Substitutions in an antibody Fv against ribosomal protein bS20

The target was small ribosomal subunit protein bS20 from Phycisphaerae: MALPNNESTKKRVRQTVRRTALNRWRKLRLKTQTQTFESSLRGDDVGEATTQFRRLCRVLDKMSHTPILHRNTAARRKARMHARLKAMQEAAAA

The starting Fv, numbered sequentially along each chain, was: VH: EVKLLESGGGLVKPGGSLKLSCTASGITFSTAPASWVRQIPEKRLEWVASITKDGNLYYPDSVAGRFTISRDNVRNILYLQMSSLRSEDTALYYCARGSSMDYWGQGTLVTVSS VL: DIVMTQAAFSNPVTLGTSASISCRSTKSVVDSYGDTPLYWYLQKPGQSPQLLIYQGSYRYSGVPNRFSSSGSGTDFTLRISRVEAEDVGVYYCAQSVNNRVTFGGGTKLEIK

A model of the two together, with the target as the first chain:
């Protein structure tokens, strides 16, 4: 492993470490909120599922402005998750 | 078909106690919030208790310390234990289920009178 | 707690026309997550309340699309297009910020 050997190199290493940690946190936040929404779809409380959908959309929008998620992917995920919520709402009415 | 049915209402003197029950079929109380809401005929609705999915309890100041909501997940029954009853507690008591209160029973009448 | 205020009566409406019911709150109906836990219920004569709108603007299953809700913050409106005789009853708004529920006083919809 090459060691940092000047102030410019040490600064770049520190910046890389911070950016990597931030992106890992962003991925975890998105994963956690996605799982929470998916769990709510398995329940029978449409209000809870709707709340978690809106929270997931806010996280997707925030993450689409970062390197971890492209805006087109965020839009597709929102559309798929909305369709799953609608299916749950329709099943509750049936 | 989802049905909620309240029972246990009746006539009680001030200072007395009463325990309401709400049975459910076609839906469970353990997987969503549940609440009790009361109404004097042709008057506004008043929330009186909620229990969250995780078991946290919430009450308005008007009944805090006098009313206790609980549920029996095995029997699928929601309860409201009322004590130190007052004339202003006279109302029709509904049970409601869901974070949006999308299911309601028909109500059980509680009359607090000397 | 957040106080919800409604007028006790709407203007009487002719069948097939539109009605609007207003609800105002003493504080913003937005929780710490950015959600809007605002609800509309209809209580028809002799019946239990029934959910119409939840989470601010979502129509509950089976509710006709002629019902809609708009507004944000402290001012909310339920609109009923093409009012039908079965729409008669008392309309309540409610909020559940921080798991503490308050209802408006109800607005009675009357047909001319």
């Amino acid at each position: 492993m090459a060691l940092p050997n000047n102030e410019s190199t040490k600064k770049r290493v520190r910046q890389t470490v911070r950016r990597t940690a931030l992106n890992r946190w962003r991925k975890l936040r998105l994963k956690t909120q996605t799982q929470t929404f998916e769990s709510s779809l398995r329940g029978d409380d449409v209000g809870e599922a709707t709340t978690q959908f809106r929270r997931l959309c806010r996280v997707l929008d925030k993450m689409s402005h970062t390197p971890i998620l492209h805006r087109n992917t965020a839009a597709r995920r929102k559309a798929r998750m909305h369709a799953r919520l609608k299916a749950m709402q329709e099943a509750a009415a049936a | 078909e989802v049905k909620l049915l309240e029972s246990g209402g009746g006539l009680v003197k001030p200072g007395g106690s009463l325990k309401l029950s709400c049975t459910a079929s076609g839906i469970t109380f353990s997987t969503a919030p549940a609440s009790w809401v009361r109404q004097i005929p042709e008057k506004r609705l008043e929330w009186v208790a909620s229990i969250t999915k995780d078991g946290n309890l919430y009450y308005p100041d008007s009944v805090a310390g006098r009313f206790t909501i609980s549920r029996d997940n095995v029997r699928n029954i929601l309860y409201l234990q009322m004590s130190s009853l007052r004339s202003e507690d006279t109302a029709l008591y509904y049970c409601a289920r869901g974070s949006s209160m999308d299911y309601w029973g028909q109500g059980t009448l509680v009359t607090v009178s000397s | 707690d957040i106080v919800m205020t409604q007028a006790a009566f709407s203007n009487p409406v002719t069948l097939g026309t539109s009605a609007s019911i207003s609800c105002r709150s003493t504080k913003s109906v937005v929780d710490s997550y950015g959600d809007t836990p605002l609800y509309w219920y209809l209580q028809k004569p002799g019946q239990s309340p029934q959910l119409l709108i939840y989470q601010g603007s979502y129509r509950y299953s089976g509710v006709p699309n002629r019902f809609s809700s708009s507004g944000s913050g402290t001012d909310f409106t339920l609109r009923i297009s093409r009012v039908e005789a079965e729409d008669v009853g008392v309309y309540y708004c409610a909020q559940s910020v921080n798991n503490r529920v308050t209802f408006g006083g109800g607005t009675k919809l009357e047909i001319k």

All structures here, and every verdict on whether binding rose, fell or held, came from computation rather than measurement.

The first mutant, heavy-chain Arg97Pro with light-chain Tyr33Thr/Gly34Asp, scored far below the starting design. Heavy-chain Arg97, in CDR-H3, had formed a salt bridge with target Asp44 and a hydrogen bond to its backbone, and proline can do neither. In light-chain CDR-L1, Tyr33 had rested on target Arg55, while the backbones of Tyr33 and Gly34 bonded to target Arg58. The mutant had no reliable docked structure, so the damage could not be localized.

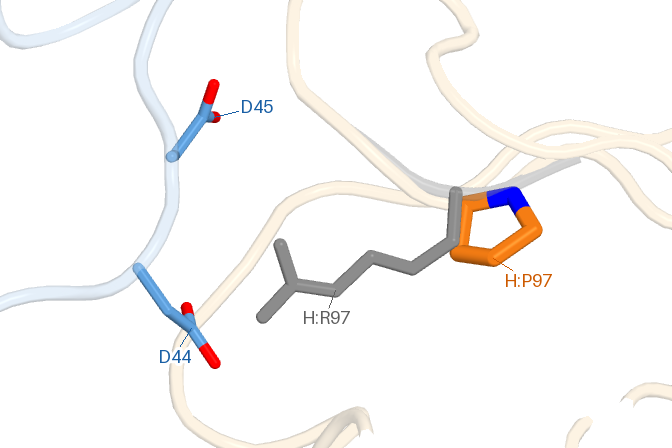
Heavy-chain Arg97Pro overlaid on the earlier pose near Asp44 and Asp45, with the old side chain gray, the new one orange and target residues blue. The close-ups each come from a single predicted structure, whose polar contacts are dashed; only those that persist from model to model count as bonds in the text.

Heavy-chain Arg97Gly with light-chain Gly34Ala was expected to be a much weaker binder than the start, which remained the current lead. Glycine left no side chain to pair with target Asp44, and alanine may have constrained the light-chain backbone where it met target Arg58. Either could account for the lack of a convincing pose.

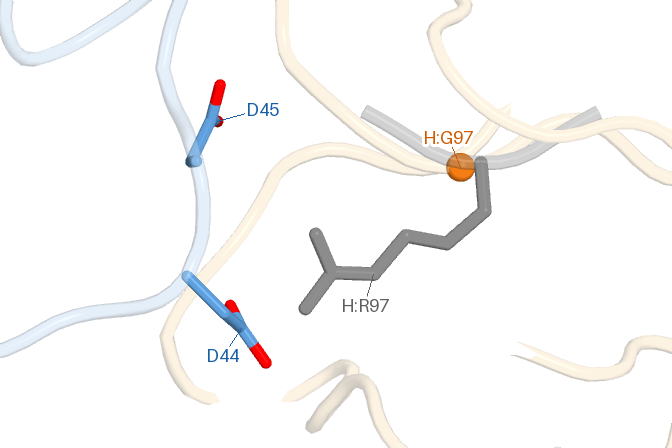
Heavy-chain Arg97Gly beside target Asp44 and Asp45.

Heavy-chain Arg97Phe/Ser99Lys was predicted to be very harmful. Ser99 had hydrogen-bonded to target Asp45 through both backbone and side chain, and also to the backbone of target Glu48. Lysine might seem to suit these acidic neighbours, but it is probably too long to reproduce such close bonds, and phenylalanine offers Asp44 no charge. No dependable complex emerged.

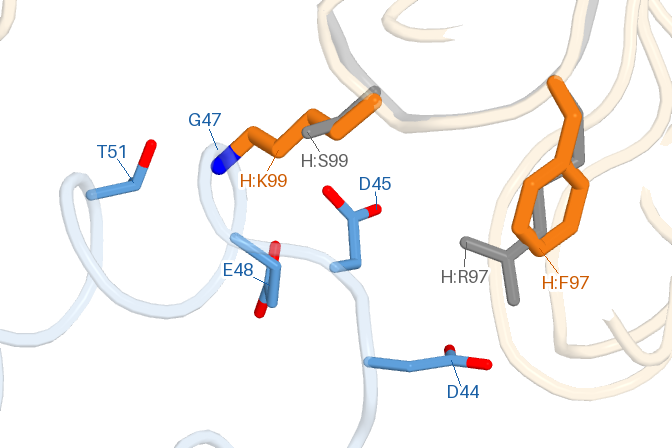
Heavy-chain Arg97Phe/Ser99Lys overlaid on the earlier pose near target Asp44, Asp45 and Glu48.

Light-chain Asp35Asn/Gln55Leu/Tyr58Phe scored far below the current lead. Asp35 had formed salt bridges with target Arg55 and Arg58. In CDR-L2, Gln55 had hydrogen-bonded to target Thr51, and Tyr58 had lain against target Thr50 and Arg54. Each substitution roughly preserved size while removing a charge or polar group, which suggests that shape alone was not enough, although the mutant could not be placed with confidence.

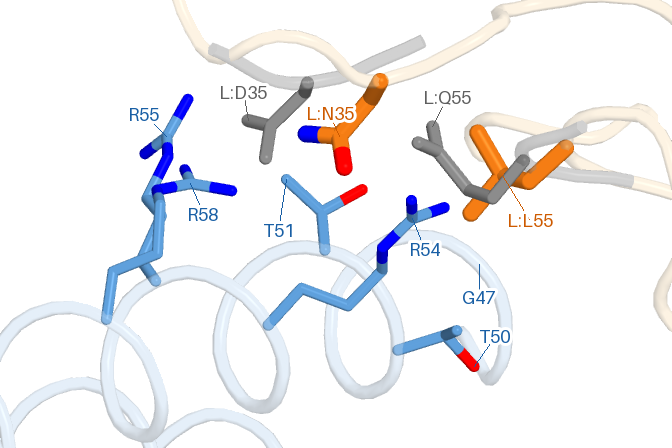
Light-chain Asp35Asn/Gln55Leu facing target Thr51, Arg55 and Arg58.

Heavy-chain Arg97Ser/Ser99Val with light-chain Asp35Leu was expected to bind far more weakly. These substitutions removed the charged partners of target Asp44, Arg55 and Arg58, along with the hydroxyl beside target Asp45. Greasy side chains are poor company for such charged residues, and the docking was unresolved.

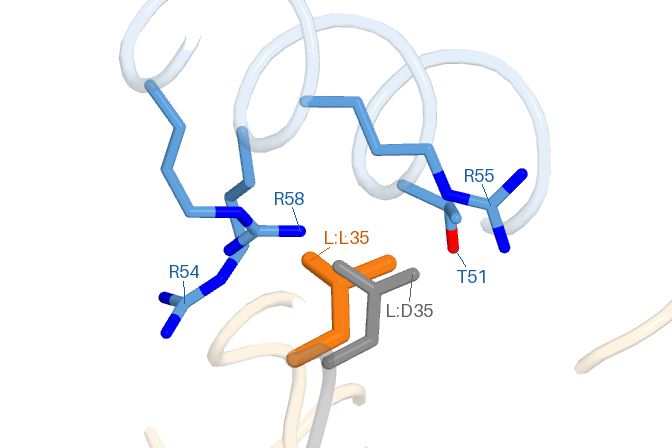
Light-chain Asp35Leu overlaid on the earlier pose near target Arg55 and Arg58.

Heavy-chain Leu57Ile with light-chain Val29Leu was predicted to be harmless, scoring about level with the current lead. Neither position, in CDR-H2 and CDR-L1 respectively, touched the target consistently before or after. These conservative exchanges brought no clear gain and were not kept.

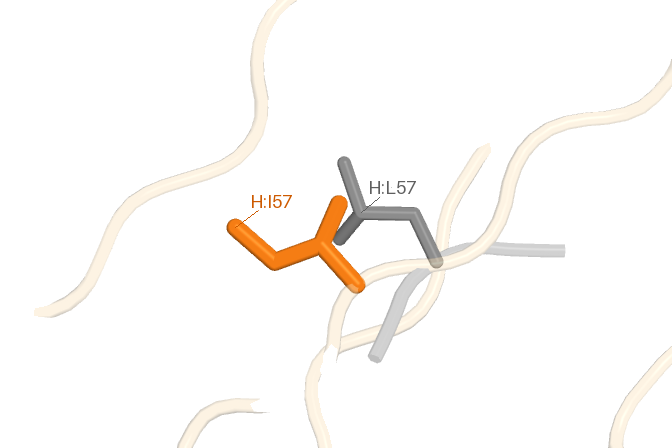
Heavy-chain Leu57Ile, with no target residue close enough to be drawn.

Heavy-chain Arg97Ser with light-chain Tyr33Phe/Asp35Asn scored far below the current lead and gave no trustworthy pose. Phenylalanine retained the ring that had covered target Arg55, so the likelier cause was the loss of charge: serine could not form a salt bridge with target Asp44, nor asparagine with target Arg55 and Arg58.

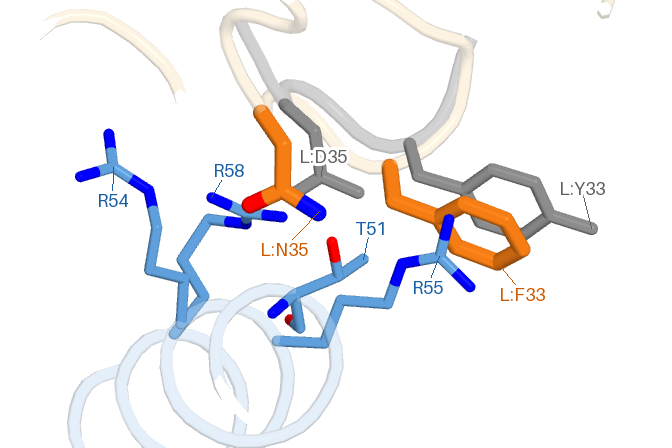
Light-chain Tyr33Phe/Asp35Asn overlaid on the earlier pose near target Arg55 and Arg58.

Heavy-chain Tyr103His with light-chain Asp35Ser/Tyr54Gly was expected to be a stronger binder, and it became the current lead. The local contacts did not explain this. Heavy-chain residue 103 had no persistent target contact in either form, and light-chain Ser35 only grazed the arginines that aspartate had bridged. Light-chain Tyr54, a framework residue, had packed against target Gly47 and Thr50 and hydrogen-bonded to Thr50 and Gln89, all of which glycine gave up.

The gains lay nearby in the light chain. Gln55 now packed against target Thr51 and Arg54, Ser57 bonded to Arg54, and Tyr58 spread onto target Phe53, His82, Leu85 and Gln89, with a hydrogen bond to His82. Light-chain Ser61 lost its contacts with target Ala93 and the Gln89 backbone, but still held Gln89 through its own backbone. Removing the bulky Tyr54 may have let CDR-L2 settle against the target helices, though no mutant tested that substitution alone.

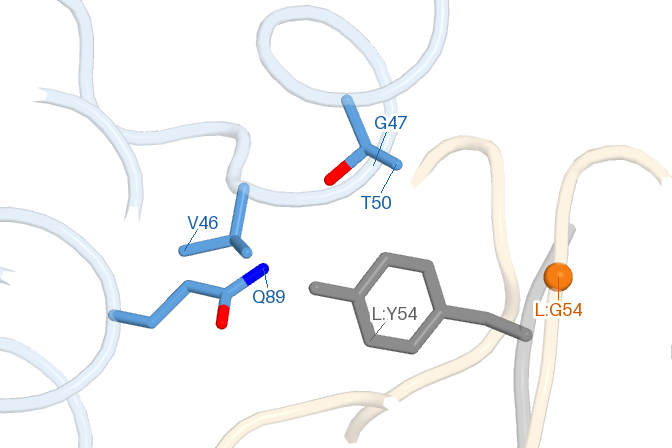
Light-chain Tyr54Gly near target Gly47, Thr50 and Gln89.

Light-chain Tyr33Leu/Tyr39Lys was predicted to be harmful relative to this new lead. Tyr39 had only brushed target Thr51, whereas the lysine formed a salt bridge with target Asp45. However, the Fv docked differently, and Leu33 made only glancing contact with target Thr36 where tyrosine had packed on Arg55. The new charge pair apparently did not make up for the original arrangement.

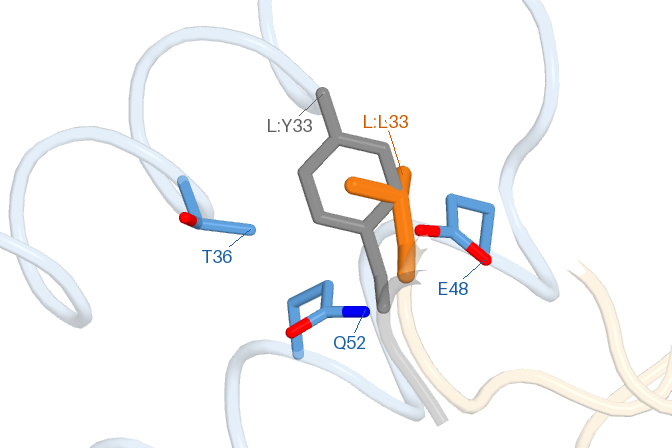
Light-chain Tyr33Leu near target Thr36, Glu48 and Gln52, with the old binder overlaid on the new pose.

Heavy-chain Gly98Ala/Asp102Asn with light-chain Tyr58Leu scored far below the current lead, with no credible complex. Heavy-chain Asp102 had sat close to the like charge of target Asp45, so neutralizing it looked chemically reasonable. But alanine added bulk where Gly98 had skimmed that same target residue, and leucine could supply neither the broad ring of light-chain Tyr58 nor its hydrogen bond to target His82.

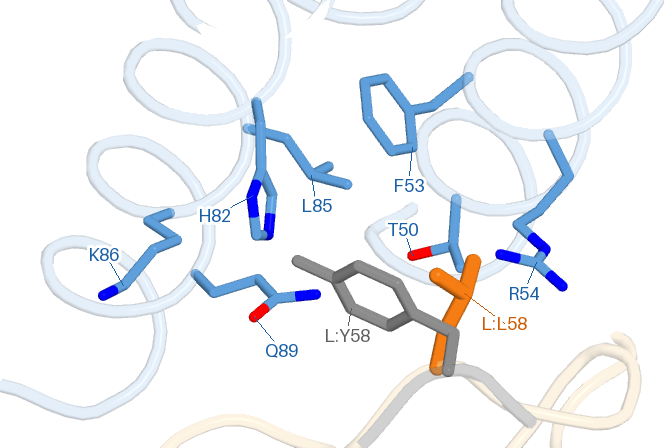
Light-chain Tyr58Leu overlaid on the earlier pose near target Phe53, Arg54, His82 and Leu85.

Heavy-chain Ser99Arg with light-chain Gln55Asn/Ser61Leu was expected to be a weaker binder. In an altered pose, heavy-chain Arg99 traded the serine's hydrogen bonds for a salt bridge with target Glu48 and a backbone bond to target Asp44. Light-chain Asn55 left target Thr50, Thr51 and Arg54 for Asp45, Gly47 and Glu48, and light-chain Leu61 lay on target Ala93 instead of bonding to Gln89. Each new residue found a partner, but the close fit of the original polar side chains was probably worth more.

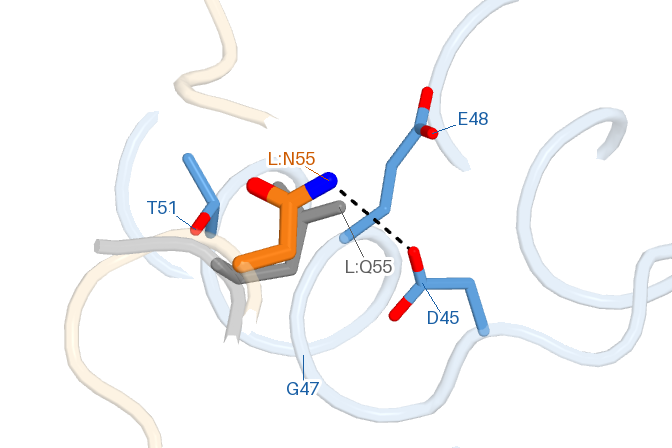
Light-chain Gln55Asn near target Asp45, Gly47 and Glu48, with the old binder overlaid on the new pose.

Heavy-chain Arg97Asp with light-chain Tyr60Val was predicted to be severely harmful. The charge reversal would set a carboxylate against target Asp44, and valine would cover less of target Val46 and Thr50 than the CDR-L2 tyrosine had. Both are plausible causes, and no firm pose was available to separate them.

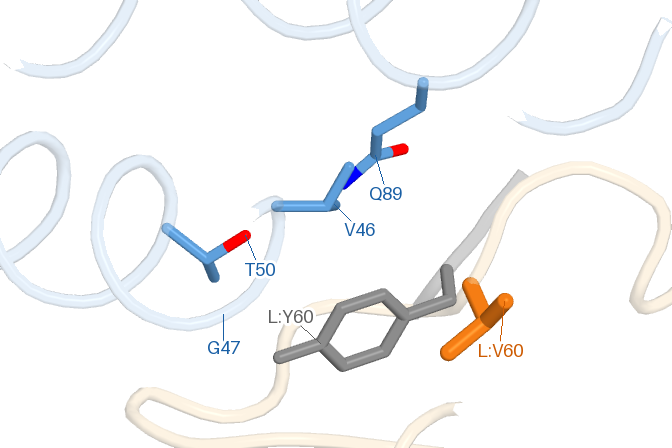
Light-chain Tyr60Val overlaid on the earlier pose near target Val46 and Thr50.

Heavy-chain Ser100Ala/Asp102Asn with light-chain Tyr58Phe scored about the same as the current lead and was not carried forward. The pose changed, with light-chain Phe58 lying on target Val46, Gly47 and Thr50, away from His82. Heavy-chain residue 100 shifted its faint contact from target Gly47 to Asp45, and Asn102 just reached target Asp44. Relief of the repulsion with Asp45 may have offset the lost tyrosine contacts. Evidently neither Asp102Asn nor Tyr58Phe, both present in earlier poor mutants, was ruinous in every setting.

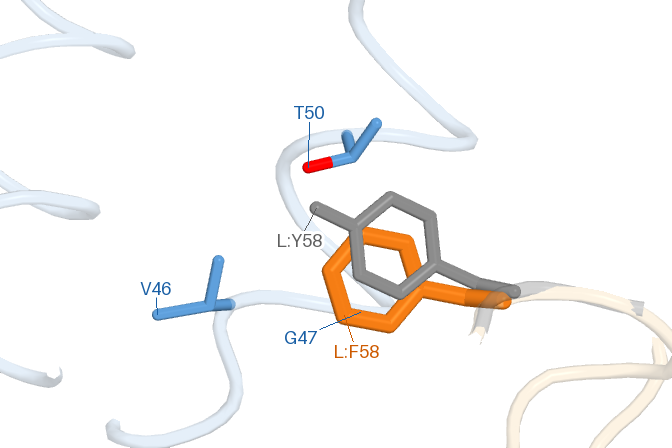
Light-chain Tyr58Phe near target Val46, Gly47 and Thr50, with the old binder overlaid on the new pose.

Heavy-chain Ser99Gly with light-chain Tyr33Glu/Tyr60Ser was expected to be a far weaker binder, and its placement was uncertain. It removed the hydroxyl beside target Asp45 and the rings that had packed on target Arg55, Val46 and Thr50. Glutamate could in principle pair with Arg55, but any such benefit did not rescue the combination.

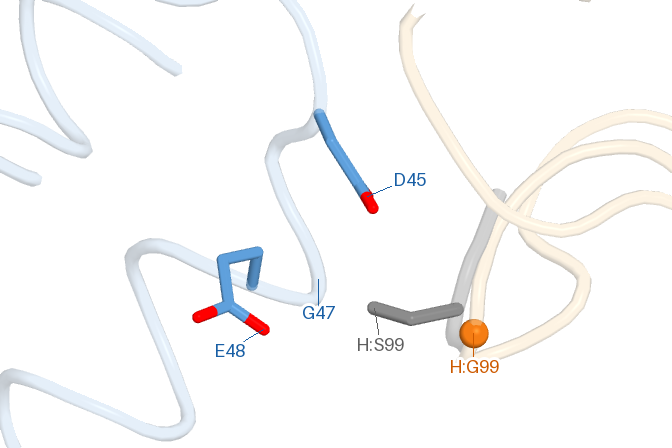
Heavy-chain Ser99Gly overlaid on the earlier pose near target Asp45, Gly47 and Glu48.

Light-chain Tyr33Trp/Tyr58Arg/Tyr60Gln scored far below the current lead. Tryptophan kept position 33 aromatic, but arginine would bring positive charge beside target Arg54 and the hydrophobic Phe53 and Leu85, and glutamine would be a poorer cover for target Val46. With no well-defined complex, these remained inferences from the lead's structure.

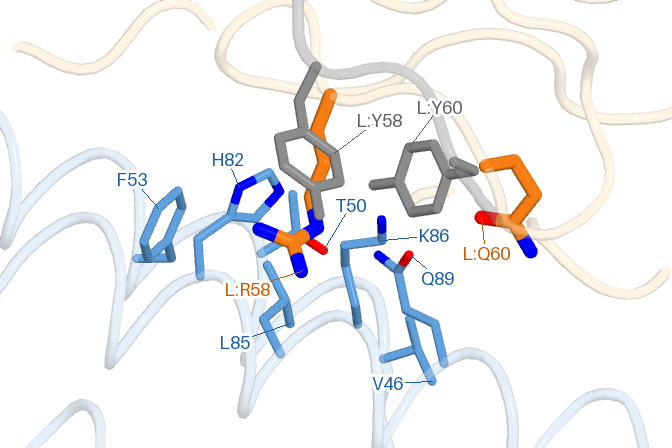
Light-chain Tyr58Arg/Tyr60Gln overlaid on the earlier pose near target Val46, Thr50, Phe53 and Leu85.

Heavy-chain Thr28Ser with light-chain Ser35Asp was predicted to be helpful and took over as the current lead. The restored light-chain aspartate packed on target Arg55 and again formed salt bridges with Arg55 and Arg58, which serine had hardly reached. Heavy-chain Arg97 also gained packing on target Asp44, while light-chain Asp31 lost a salt bridge with Arg55 and light-chain Gln55 lost its packing on target Thr50. Heavy-chain residue 28, in CDR-H1, only grazed Asp44 in either form, so the aspartate was the likelier source of the gain, though it was not isolated. The earlier advance may thus have come despite Asp35Ser.

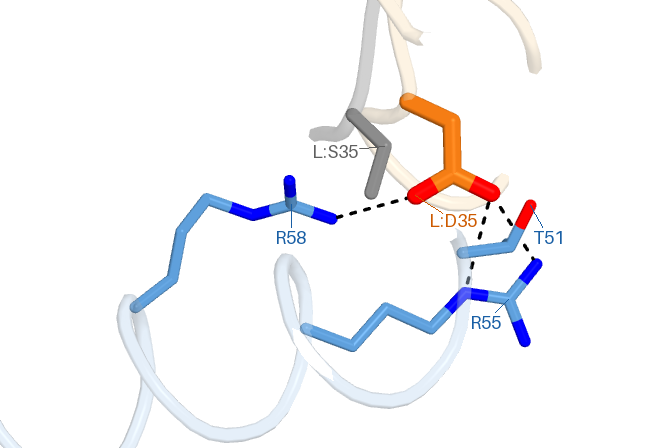
Light-chain Ser35Asp beside target Thr51, Arg55 and Arg58.

Heavy-chain Ser100Asp with light-chain Tyr33Trp/Tyr58Val was expected to be a weaker binder than that lead. Light-chain Trp33 still packed on target Arg55, but Val58 reached only target Thr50, giving up Phe53, Arg54, His82 and Leu85, and light-chain Ser57 lost its bond to Arg54. Heavy-chain Asp100 and Ser99 now packed on target Gly47, and heavy-chain Asp102 no longer crowded target Asp45, but Ser99 lost its bond to the target Glu48 backbone. The shrunken contact at light-chain position 58 was the most evident cost.

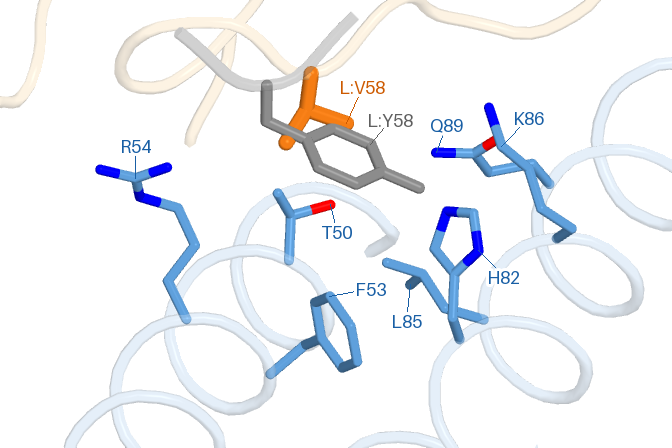
Light-chain Tyr58Val near target Thr50, Phe53, Arg54, His82 and Leu85.

The best design overall therefore carried heavy-chain Thr28Ser/Tyr103His and light-chain Tyr54Gly, with light-chain Asp35 back in place. It scored far above the start, although its predicted interface was only moderately confident.

Its sequence was: VH: EVKLLESGGGLVKPGGSLKLSCTASGISFSTAPASWVRQIPEKRLEWVASITKDGNLYYPDSVAGRFTISRDNVRNILYLQMSSLRSEDTALYYCARGSSMDHWGQGTLVTVSS VL: DIVMTQAAFSNPVTLGTSASISCRSTKSVVDSYGDTPLYWYLQKPGQSPQLLIGQGSYRYSGVPNRFSSSGSGTDFTLRISRVEAEDVGVYYCAQSVNNRVTFGGGTKLEIK

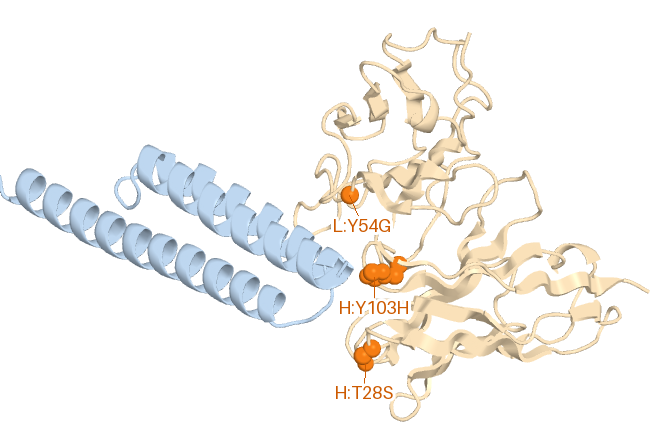
The final complex, with the target pale blue, the binder pale orange and side chains that differ from the start as orange spheres.

Taken together, the predictions favored matching the charges on both sides of this site. The target's acidic loop, Asp44 and Asp45, was best met by arginine at heavy-chain 97 and a small hydroxyl side chain at heavy-chain 99, supported by heavy-chain Thr31 and Ala32. Target Arg55 and Arg58 called for aspartate at light-chain 35, with an aromatic ring at light-chain 33 lying on Arg55.

On the target helices, the predictions favored tyrosine at light-chain 58, covering Thr50, Phe53, Arg54, His82 and Leu85, and another at light-chain 60 over Val46 and Thr50. Light-chain Gln55, Ser57 and Ser61 supplied hydrogen bonds to target Thr51, Arg54 and Gln89, and glycine at light-chain 54 may have made room for this fit. The changes to avoid were replacing heavy-chain Arg97 or Ser99, putting aliphatic or basic residues at light-chain 58, shrinking light-chain Tyr60, and gaining a salt bridge at the expense of the pose. Since every mutant combined substitutions, these preferences rest on recurring patterns and modelled contacts rather than on tests of single residues.